# Design review: an antibody Fv against a Hyphomicrobiales BON domain-containing protein

Target, the BON domain-containing protein (possibly a single domain of it): MAWWIPGSRDVINGIAVTPPEQDAPILVEEAVRLALEKDPLVDAAQVRVGVRRRVVRLTGWTKTEAIRAAAEADAWFVFSVDDVINEIEVGS

Starting Fv: VH: QVQLVESGGGVAQPGRSLRLSCAASGFDVDYYIMHWVRQAPGKGLEWVAGILSLKNIIYYTDSVKGRFTISRDNSRSTLYLDINSLRAEDTAVYYCARRNSGTRGDRSYLWGLGTLVTVSS VL: DIQVTQSPSSLSAFVGDRVTITCRASQGSDYKINWYQQKPGRAPKLLISSGSILQRGVPSRFTASGSGTHFTLTISSLQPEDFATYYCQQRPRFIPLAFGGGTKVDIK

Predicted structure:
């Protein structure tokens, strides 16, 4: 079963594999971290990911609101994500 | 400093269309989850539509699917609700709302003052 | 869709009374309930966020509790300015908002 990260940078194939609901939160966390790492707008080292019961909590820092929003969007495109709590701080 | 101001409400006949606008100041609507919520006279609050930040993943309540369109214009920092094929049950005050987030643990919403849509035959 | 039910739909009370409003959700979530106050002709005003966080300027007579699918808002000593309609709101697991049907609190 492969995780898909649908996003602004093109979901090439509309077929996505949703992880089974019995999958551990660590699988969702890894999918979100991968999405952040592959996003050229986001410095994944400055964003922390927490997952509990398919809710993703993002903390850390980004340079701009646009980057903060991009990180949130990356998390939303993990199909097993039910909600995203974005607590990332924006620097100036 | 941050605020939402709705406009575009008014009186319309059934079957007609209206465009509601929600002008945001102090922030960009692209960067936040945005909603429309309505309230019929004497009734409770009803969520109508929502749109995710940066991605145009959109959700509607069942009673408005196919008739309403939520959208936004990045250059104007404005959220829209196009209300087509109006029905009497669409009569309501329409509010826009922004989902708040941040380090304060804030999971609340910023609300506008609302705009009234009246559908009468 | 997540459904949220609220009871009672209305109540009448005297100033000084303790009132309790109940909200039940069809599904639990990792979020607590938000509670709003609304007076006629006004937008909803947030009272309590995330199940327990009292908003700035909201009197301490407002408290909320609950978890899972059962939540309450309590006004320990009702004041004249508290006569309004109260809504609970739960965030379902996706974008849609789920509001309770409201509780109108009237003066007796």
């Amino acid at each position: 079963m492969a995780w898909w990260i649908p996003g602004s940078r093109d979901v090439i194939n509309g077929i996505a594999v949703t992880p089974p609901e019995q999958d551990a939160p660590i699988l969702v966390e890894e999918a979100v971290r991968l999405a952040l790492e592959k996003d050229p707008l986001v410095d994944a080292a400055q964003v922390r990911v927490g997952v509990r019961r398919r809710v993703v909590r993002l903390t850390g820092w980004t340079k701009t609101e646009a980057i903060r929003a991009a990180a949130e969007a990356d998390a939303w495109f993990v199909f097993s994500v039910d909600d995203v709590i974005n607590e990332i701080e924006v620097g100036s | 400093q941050v605020q939402l101001v709705e406009s575009g409400g008014g009186v319309a006949q059934p079957g007609r269309s209206l465009r509601l606008s929600c002008a945001a100041s102090g922030f960009d609507v692209d960067y936040y989850i945005m909603h429309w919520v309505r309230q019929a006279p004497g009734k409770g609050l009803e969520w109508v539509a929502g749109i995710l930040s940066l991605k145009n993943i959109i959700y509607y309540t069942d009673s408005v699917k196919g008739r309403f369109t939520i959208s936004r214009d990045n250059s104007r920092s404005t959220l829209y609700l196009d209300i087509n094929s109006l029905r009497a049950e669409d009569t309501a005050v329409y509010y826009c709302a922004r989902r708040n987030s941040g380090t304060r643990g804030d999971r609340s919403y910023l609300w506008g003052l609302g705009t009234l849509v009246t559908v009468s035959s | 869709d997540i459904q949220v039910t609220q009871s009672p739909s209305s109540l009448s009370a005297f100033v000084g009374d303790r009132v309790t409003i109940t909200c039940r959700a069809s599904q639990g979530s990792d979020y607590k309930i938000n509670w709003y106050q609304q007076k006629p002709g006004r937008a909803p005003k947030l009272l309590i966020s995330s199940g327990s966080i009292l908003q700035r300027g909201v009197p301490s007579r407002f408290t909320a509790s609950g978890s899972g699918t059962h939540f309450t808002l309590t006004i320990s000593s009702l004041q004249p300015e508290d006569f309004a309609t109260y809504y609970c709101q739960q965030r379902p697991r996706f974008i849609p908002l789920a509001f309770g049907g409201g509780t109108k609190v009237d003066i007796k």

Binder residues are marked HC (heavy chain) or LC (light chain) and numbered sequentially along each chain; unmarked residues belong to the target. All structures and binding effects here, however plausible, were computed rather than measured.

The site combined a helical face with neighbouring strands. On the helix, HC Y31 lay against E65, A66 and A69, HC L54 covered A69 and A70, and HC I33, L52, K55 and I57 gathered around A73, W76 and F77. On the strands, HC R99 and LC R91 formed salt bridges with D83, LC R93 rested against D82, and CDR-H3 reached I85, N86 and E87.

## 1. HC Y31M

The first change was HC Y31M, and the predicted result was a large loss of binding. This CDR-H1 tyrosine had covered E65, A66 and A69, whereas the methionine mutant could not be placed reliably. A flexible chain may be a poor substitute for a flat ring over small alanines.

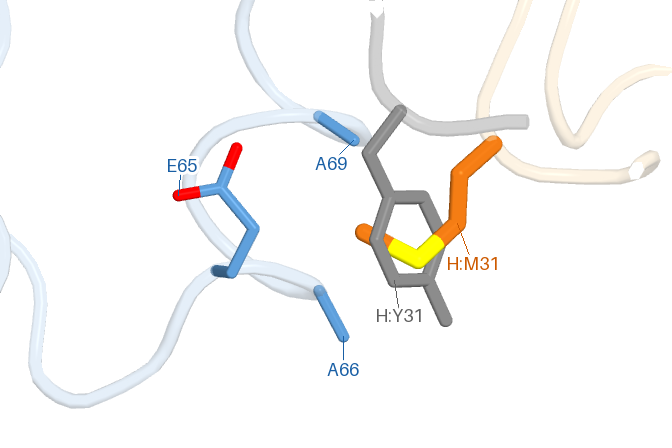
HC Y31M beside E65, A66 and A69, with the old side chain gray, the new one orange and target residues blue. The close-ups each come from a single predicted structure, whose polar contacts are dashed; the discussion ignores those that don't recur across predictions.

## 2. LC R93V

Mutant LC R93V was modelled as a much weaker binder than the starting design. The CDR-L3 arginine had leaned on D82, despite the like charge of R54 nearby, and valine left no dependable binding arrangement. Arginine's reach and charge near D82 probably outweighed any repulsion.

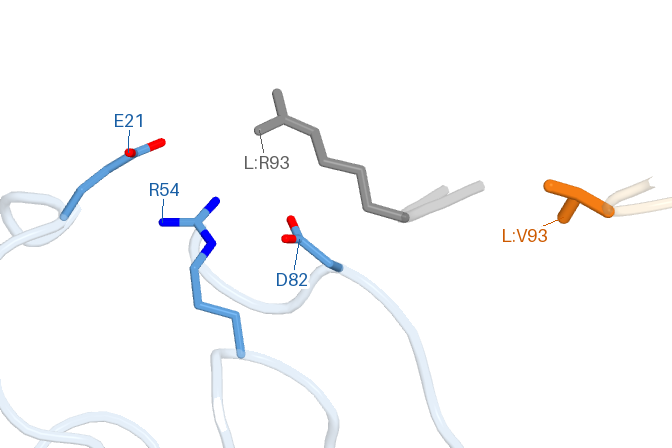
LC R93V laid onto the earlier pose, with E21, R54 and D82.

## 3. HC Y31K

With HC Y31K, the prediction left the starting design as the better binder. No convincing complex emerged once the ring over E65, A66 and A69 was gone. Lysine could in principle pair with E65, but that possibility apparently did not compensate.

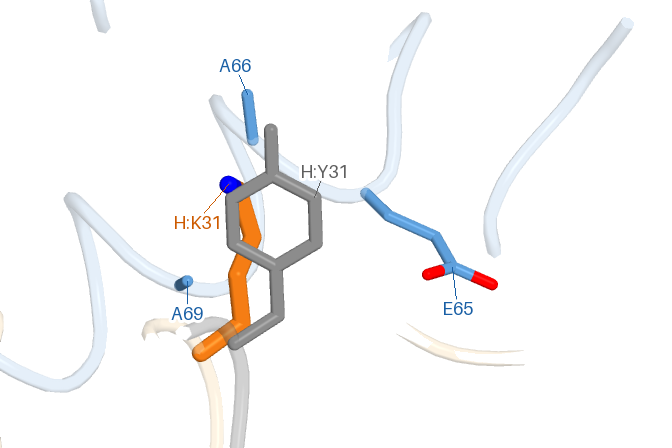
HC Y31K laid onto the earlier pose, with E65, A66 and A69.

## 4. HC Y31R

The binder was changed by HC Y31R, and computed binding fell sharply. Arginine offers a planar tip, yet tyrosine's contacts with E65, A66 and A69 again gave way to an uncertain placement. The patch seemed to prefer an aromatic ring to a long, charged chain.

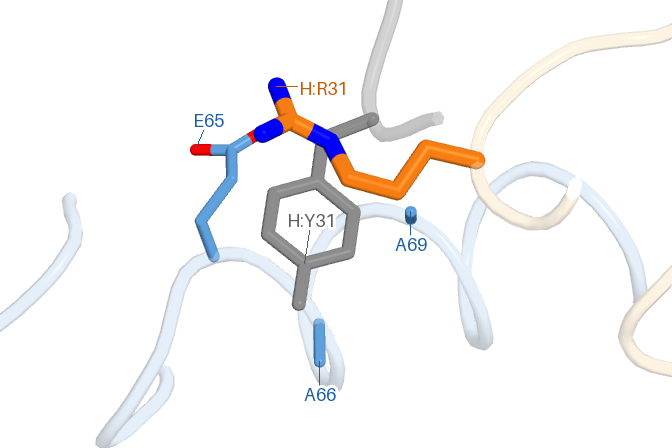
HC Y31R beside E65, A66 and A69.

## 5. LC D30S

Mutant LC D30S behaved in the model as an equal of the running best. The CDR-L1 aspartate had only grazed R53, while serine hydrogen-bonded to D82 in a shifted pose. The new bond brought no evident net benefit, and the change was not kept.

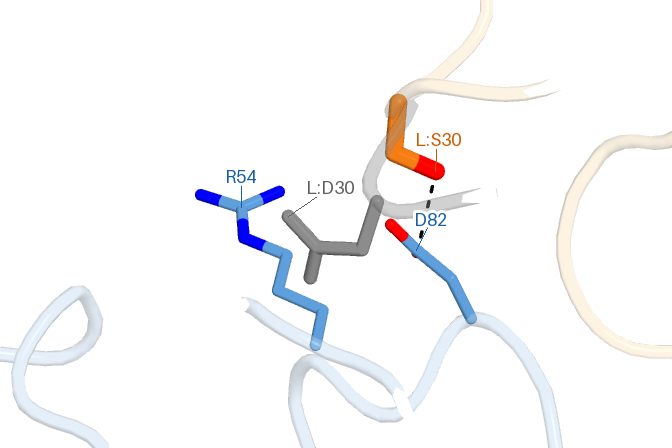
LC D30S near R54 and D82, with the old binder laid onto the new pose.

## 6. HC V29I

With HC V29I, the running best was outperformed in predicted binding. Neither residue at this CDR-H1 position made lasting contact with the target. Elsewhere, HC R99 gained a salt bridge with E72, and the HC S101 backbone gained a hydrogen bond to R68. The larger side chain may have adjusted packing beneath the binding loops. This mutant became the running best.

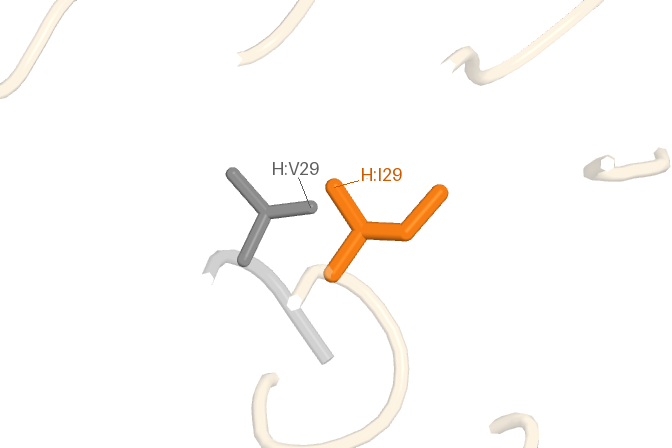
HC V29I, with no target residue close enough to draw.

## 7. LC I33L

The change LC I33L had no net effect on predicted binding and was dropped. Neither isomer engaged the target steadily. The pose moved and LC D30 lost its contact with R53, suggesting that this contact mattered little.

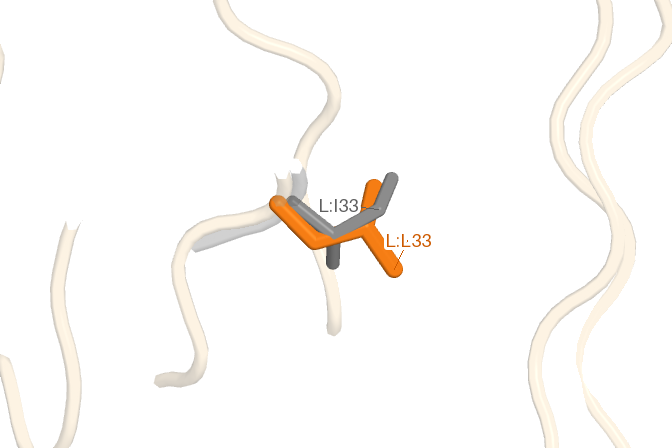
LC I33L, with the old binder laid onto the new pose and no target residue close enough to draw.

## 8. HC S101E

Mutant HC S101E was predicted to be a weaker binder. The CDR-H3 serine had hydrogen-bonded to R68 and E72; glutamate instead lay against N86 in an altered pose. The salt bridge from HC R99 to D83 disappeared, as did the contacts of HC L52 with W76 and HC L54 with A73. New contacts, from HC I57 to W76, HC R107 to the V84 backbone and LC D30 to R52, did not compensate. A longer, acidic side chain probably fitted poorly beside E72.

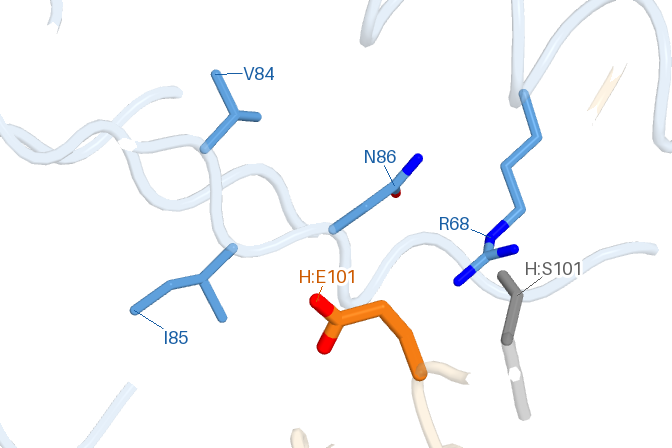
HC S101E near R68, V84, I85 and N86, with the old binder laid onto the new pose.

## 9. HC R107T

With HC R107T, the running best was matched in computed binding and stayed in place. In that design the CDR-H3 arginine formed a salt bridge with D83, while threonine made no persistent contact. The bridge may have been dispensable because HC R99 also paired with D83.

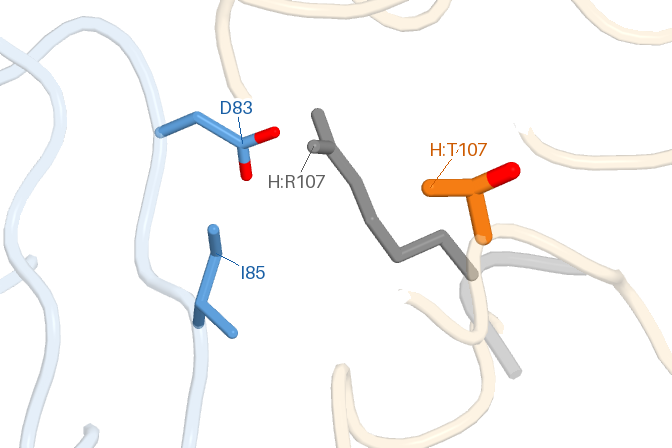
HC R107T beside D83 and I85.

## 10. HC Y31M

HC Y31M was applied again, now on top of HC V29I, and predicted binding was impaired. The pose shifted, and methionine kept tyrosine's contacts with E65 and A66 but missed A69. This supported the idea that the ring's breadth mattered.

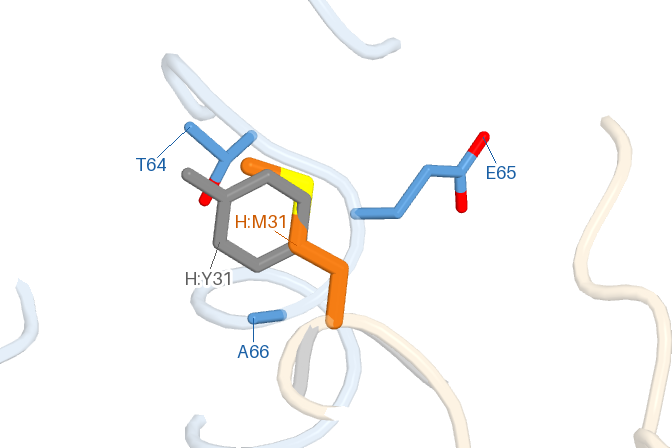
HC Y31M near T64, E65 and A66, with the old binder laid onto the new pose.

## 11. LC Y31F

Mutant LC Y31F was modelled as equivalent to the running best and was not retained. The CDR-L1 tyrosine had both touched D82 and hydrogen-bonded to it. Phenylalanine preserved only the packing, in a shifted pose, so the hydroxyl appeared to add little.

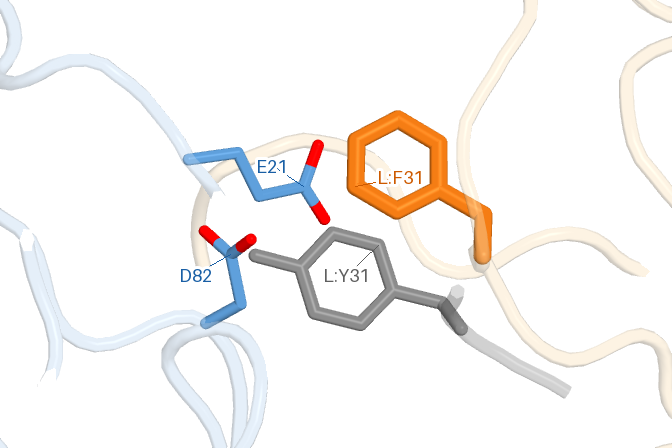
LC Y31F near E21 and D82, with the old binder laid onto the new pose.

## 12. LC D30A

With LC D30A, expected binding was level with the running best, which stood. Aspartate had rested against R53, and alanine scarcely reached it. Together with the serine mutant, this suggested that the position did not need an acid.

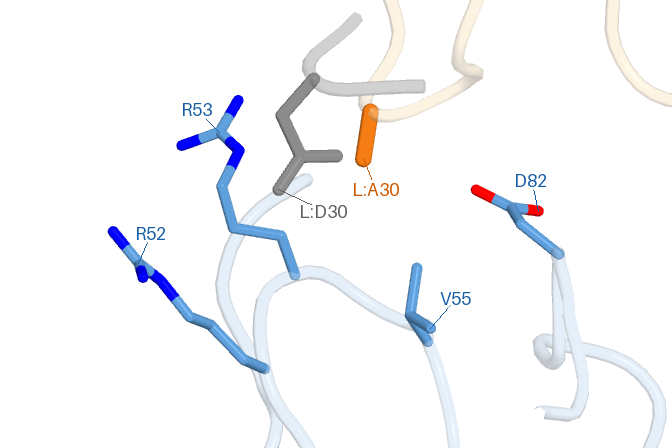
LC D30A beside R52, R53, V55 and D82.

## 13. HC L54F

The binder was changed by HC L54F, and a severe predicted impairment followed. The CDR-H2 leucine had fitted against A69 and A73, but the mutant had no trustworthy placement. Alanines let a partner approach the helix closely, perhaps leaving too little room here for a rigid ring.

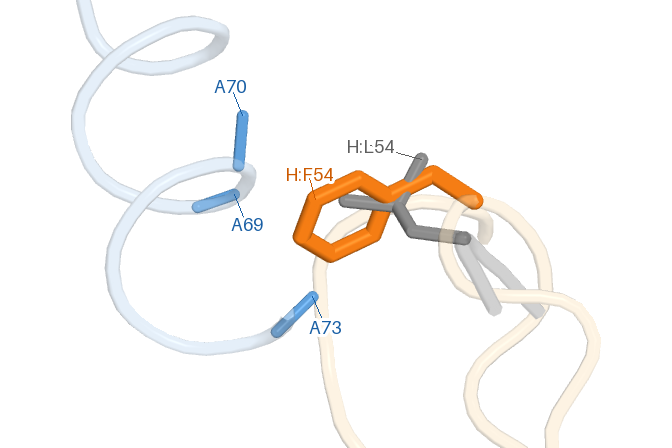
HC L54F laid onto the earlier pose, with A69, A70 and A73.

## 14. HC I57L

Mutant HC I57L was predicted to bind about as well as the running best and was set aside. Both side chains lay against F77, which seemed to accept either branching pattern in a hydrophobic CDR-H2 partner.

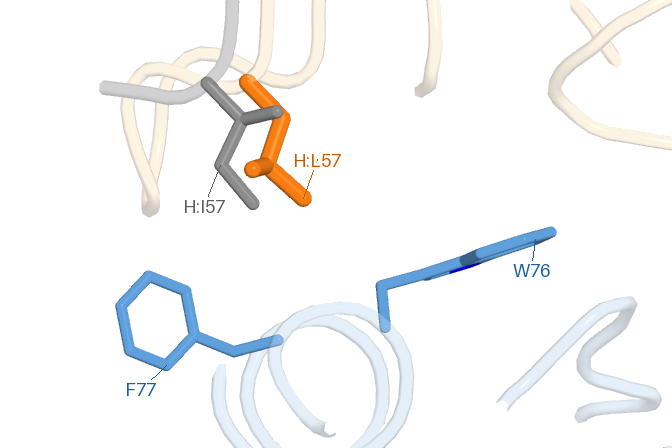
HC I57L beside W76 and F77.

## 15. LC P92L

With LC P92L, the running best was far surpassed in modelled binding. The CDR-L3 proline had only brushed D82 and D83, and leucine had no stable target contact. In the shifted pose, however, LC R93 met W76, LC K32 formed a salt bridge with D82, and HC T103 reached E87. HC L52 lost contact with A73, and LC D30 with R53. Removing proline's backbone constraint may have let the loop seat its other residues better. The change was carried forward with HC V29I.

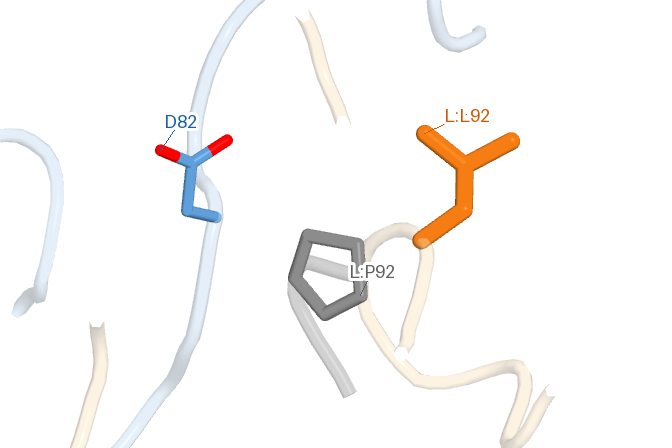
LC P92L beside D82.

## 16. HC Y31K

HC Y31K was introduced into the new running best, and predicted binding dropped steeply. The pose moved, with lysine lying against L41 instead of E65, A66 and A69. LC R93 gained a hydrogen bond to the F79 backbone, apparently too little to offset losing tyrosine's hold on the helix.

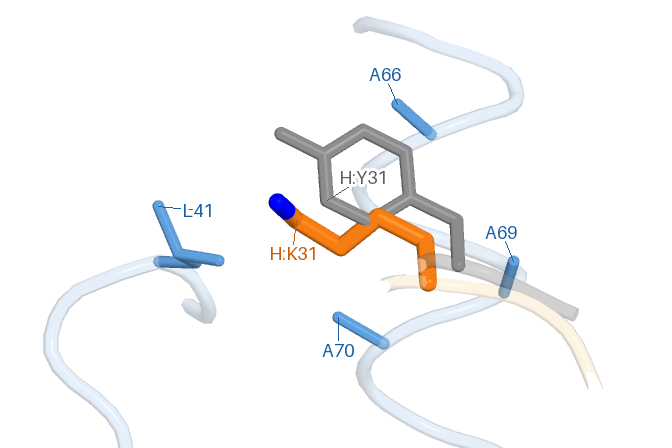
HC Y31K near L41, A66, A69 and A70, with the old binder laid onto the new pose.

## 17. HC N100D

Mutant HC N100D behaved as an improved binder in the prediction and was kept. Neither side chain at this CDR-H3 position contacted the target consistently. Next door, HC S101 lost a hydrogen bond to R68 and gained a backbone-to-backbone bond with N86. LC R91 gained a salt bridge with D82 as LC K32 lost its own, and LC R93 bonded to the F79 backbone. Aspartate may have helped organize the arginine-rich loops, though the contacts did not establish the cause.

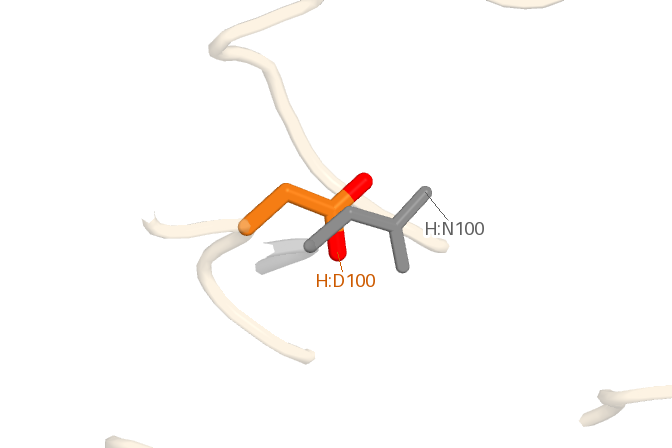
HC N100D, with no target residue close enough to draw.

## The final design

The overall best was HC V29I + HC N100D + LC P92L, predicted to bind far better than the start, with a confidently modelled interface.

Final Fv: VH: QVQLVESGGGVAQPGRSLRLSCAASGFDIDYYIMHWVRQAPGKGLEWVAGILSLKNIIYYTDSVKGRFTISRDNSRSTLYLDINSLRAEDTAVYYCARRDSGTRGDRSYLWGLGTLVTVSS VL: DIQVTQSPSSLSAFVGDRVTITCRASQGSDYKINWYQQKPGRAPKLLISSGSILQRGVPSRFTASGSGTHFTLTISSLQPEDFATYYCQQRLRFIPLAFGGGTKVDIK

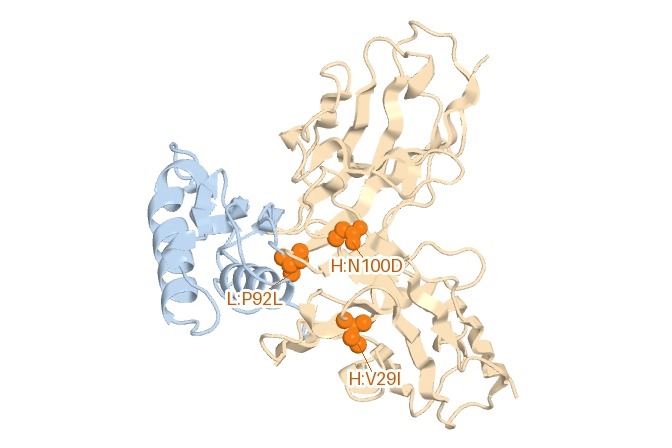
The whole final complex, with the target pale blue, the binder pale orange and side chains that differ from the start as orange spheres.

## What this target wants

On the helix, the predictions favored closely fitted hydrophobic surfaces: tyrosine at HC 31 over E65, A66 and A69, leucine at HC 54 against A69 and A73, and isoleucine or leucine at HC 57 against F77. In the final model, HC I33 and LC F94 also contacted W76, and HC K55 paired with D74, although these positions were never varied.

Around the acidic residues, the favored design used arginines, with HC R99 bridging E72 and D83 and LC R91 bridging D82 and D83; these too were never varied. The small, polar HC S101 bonded to E72 and the N86 backbone. LC R93 reached the backbone of W76, V78, F79 and V81, a role suited to a long hydrogen-bond donor.

The predictions disfavored methionine, lysine or arginine at HC 31, phenylalanine at HC 54, glutamate at HC 101 and valine at LC 93. They tolerated the changes tried at LC 30, LC 31, LC 33 and HC 107. Every predicted gain came from a new residue with no steady target contact of its own, so the results favored preserving the main contact side chains and supporting them with isoleucine at HC 29, aspartate at HC 100 and leucine at LC 92.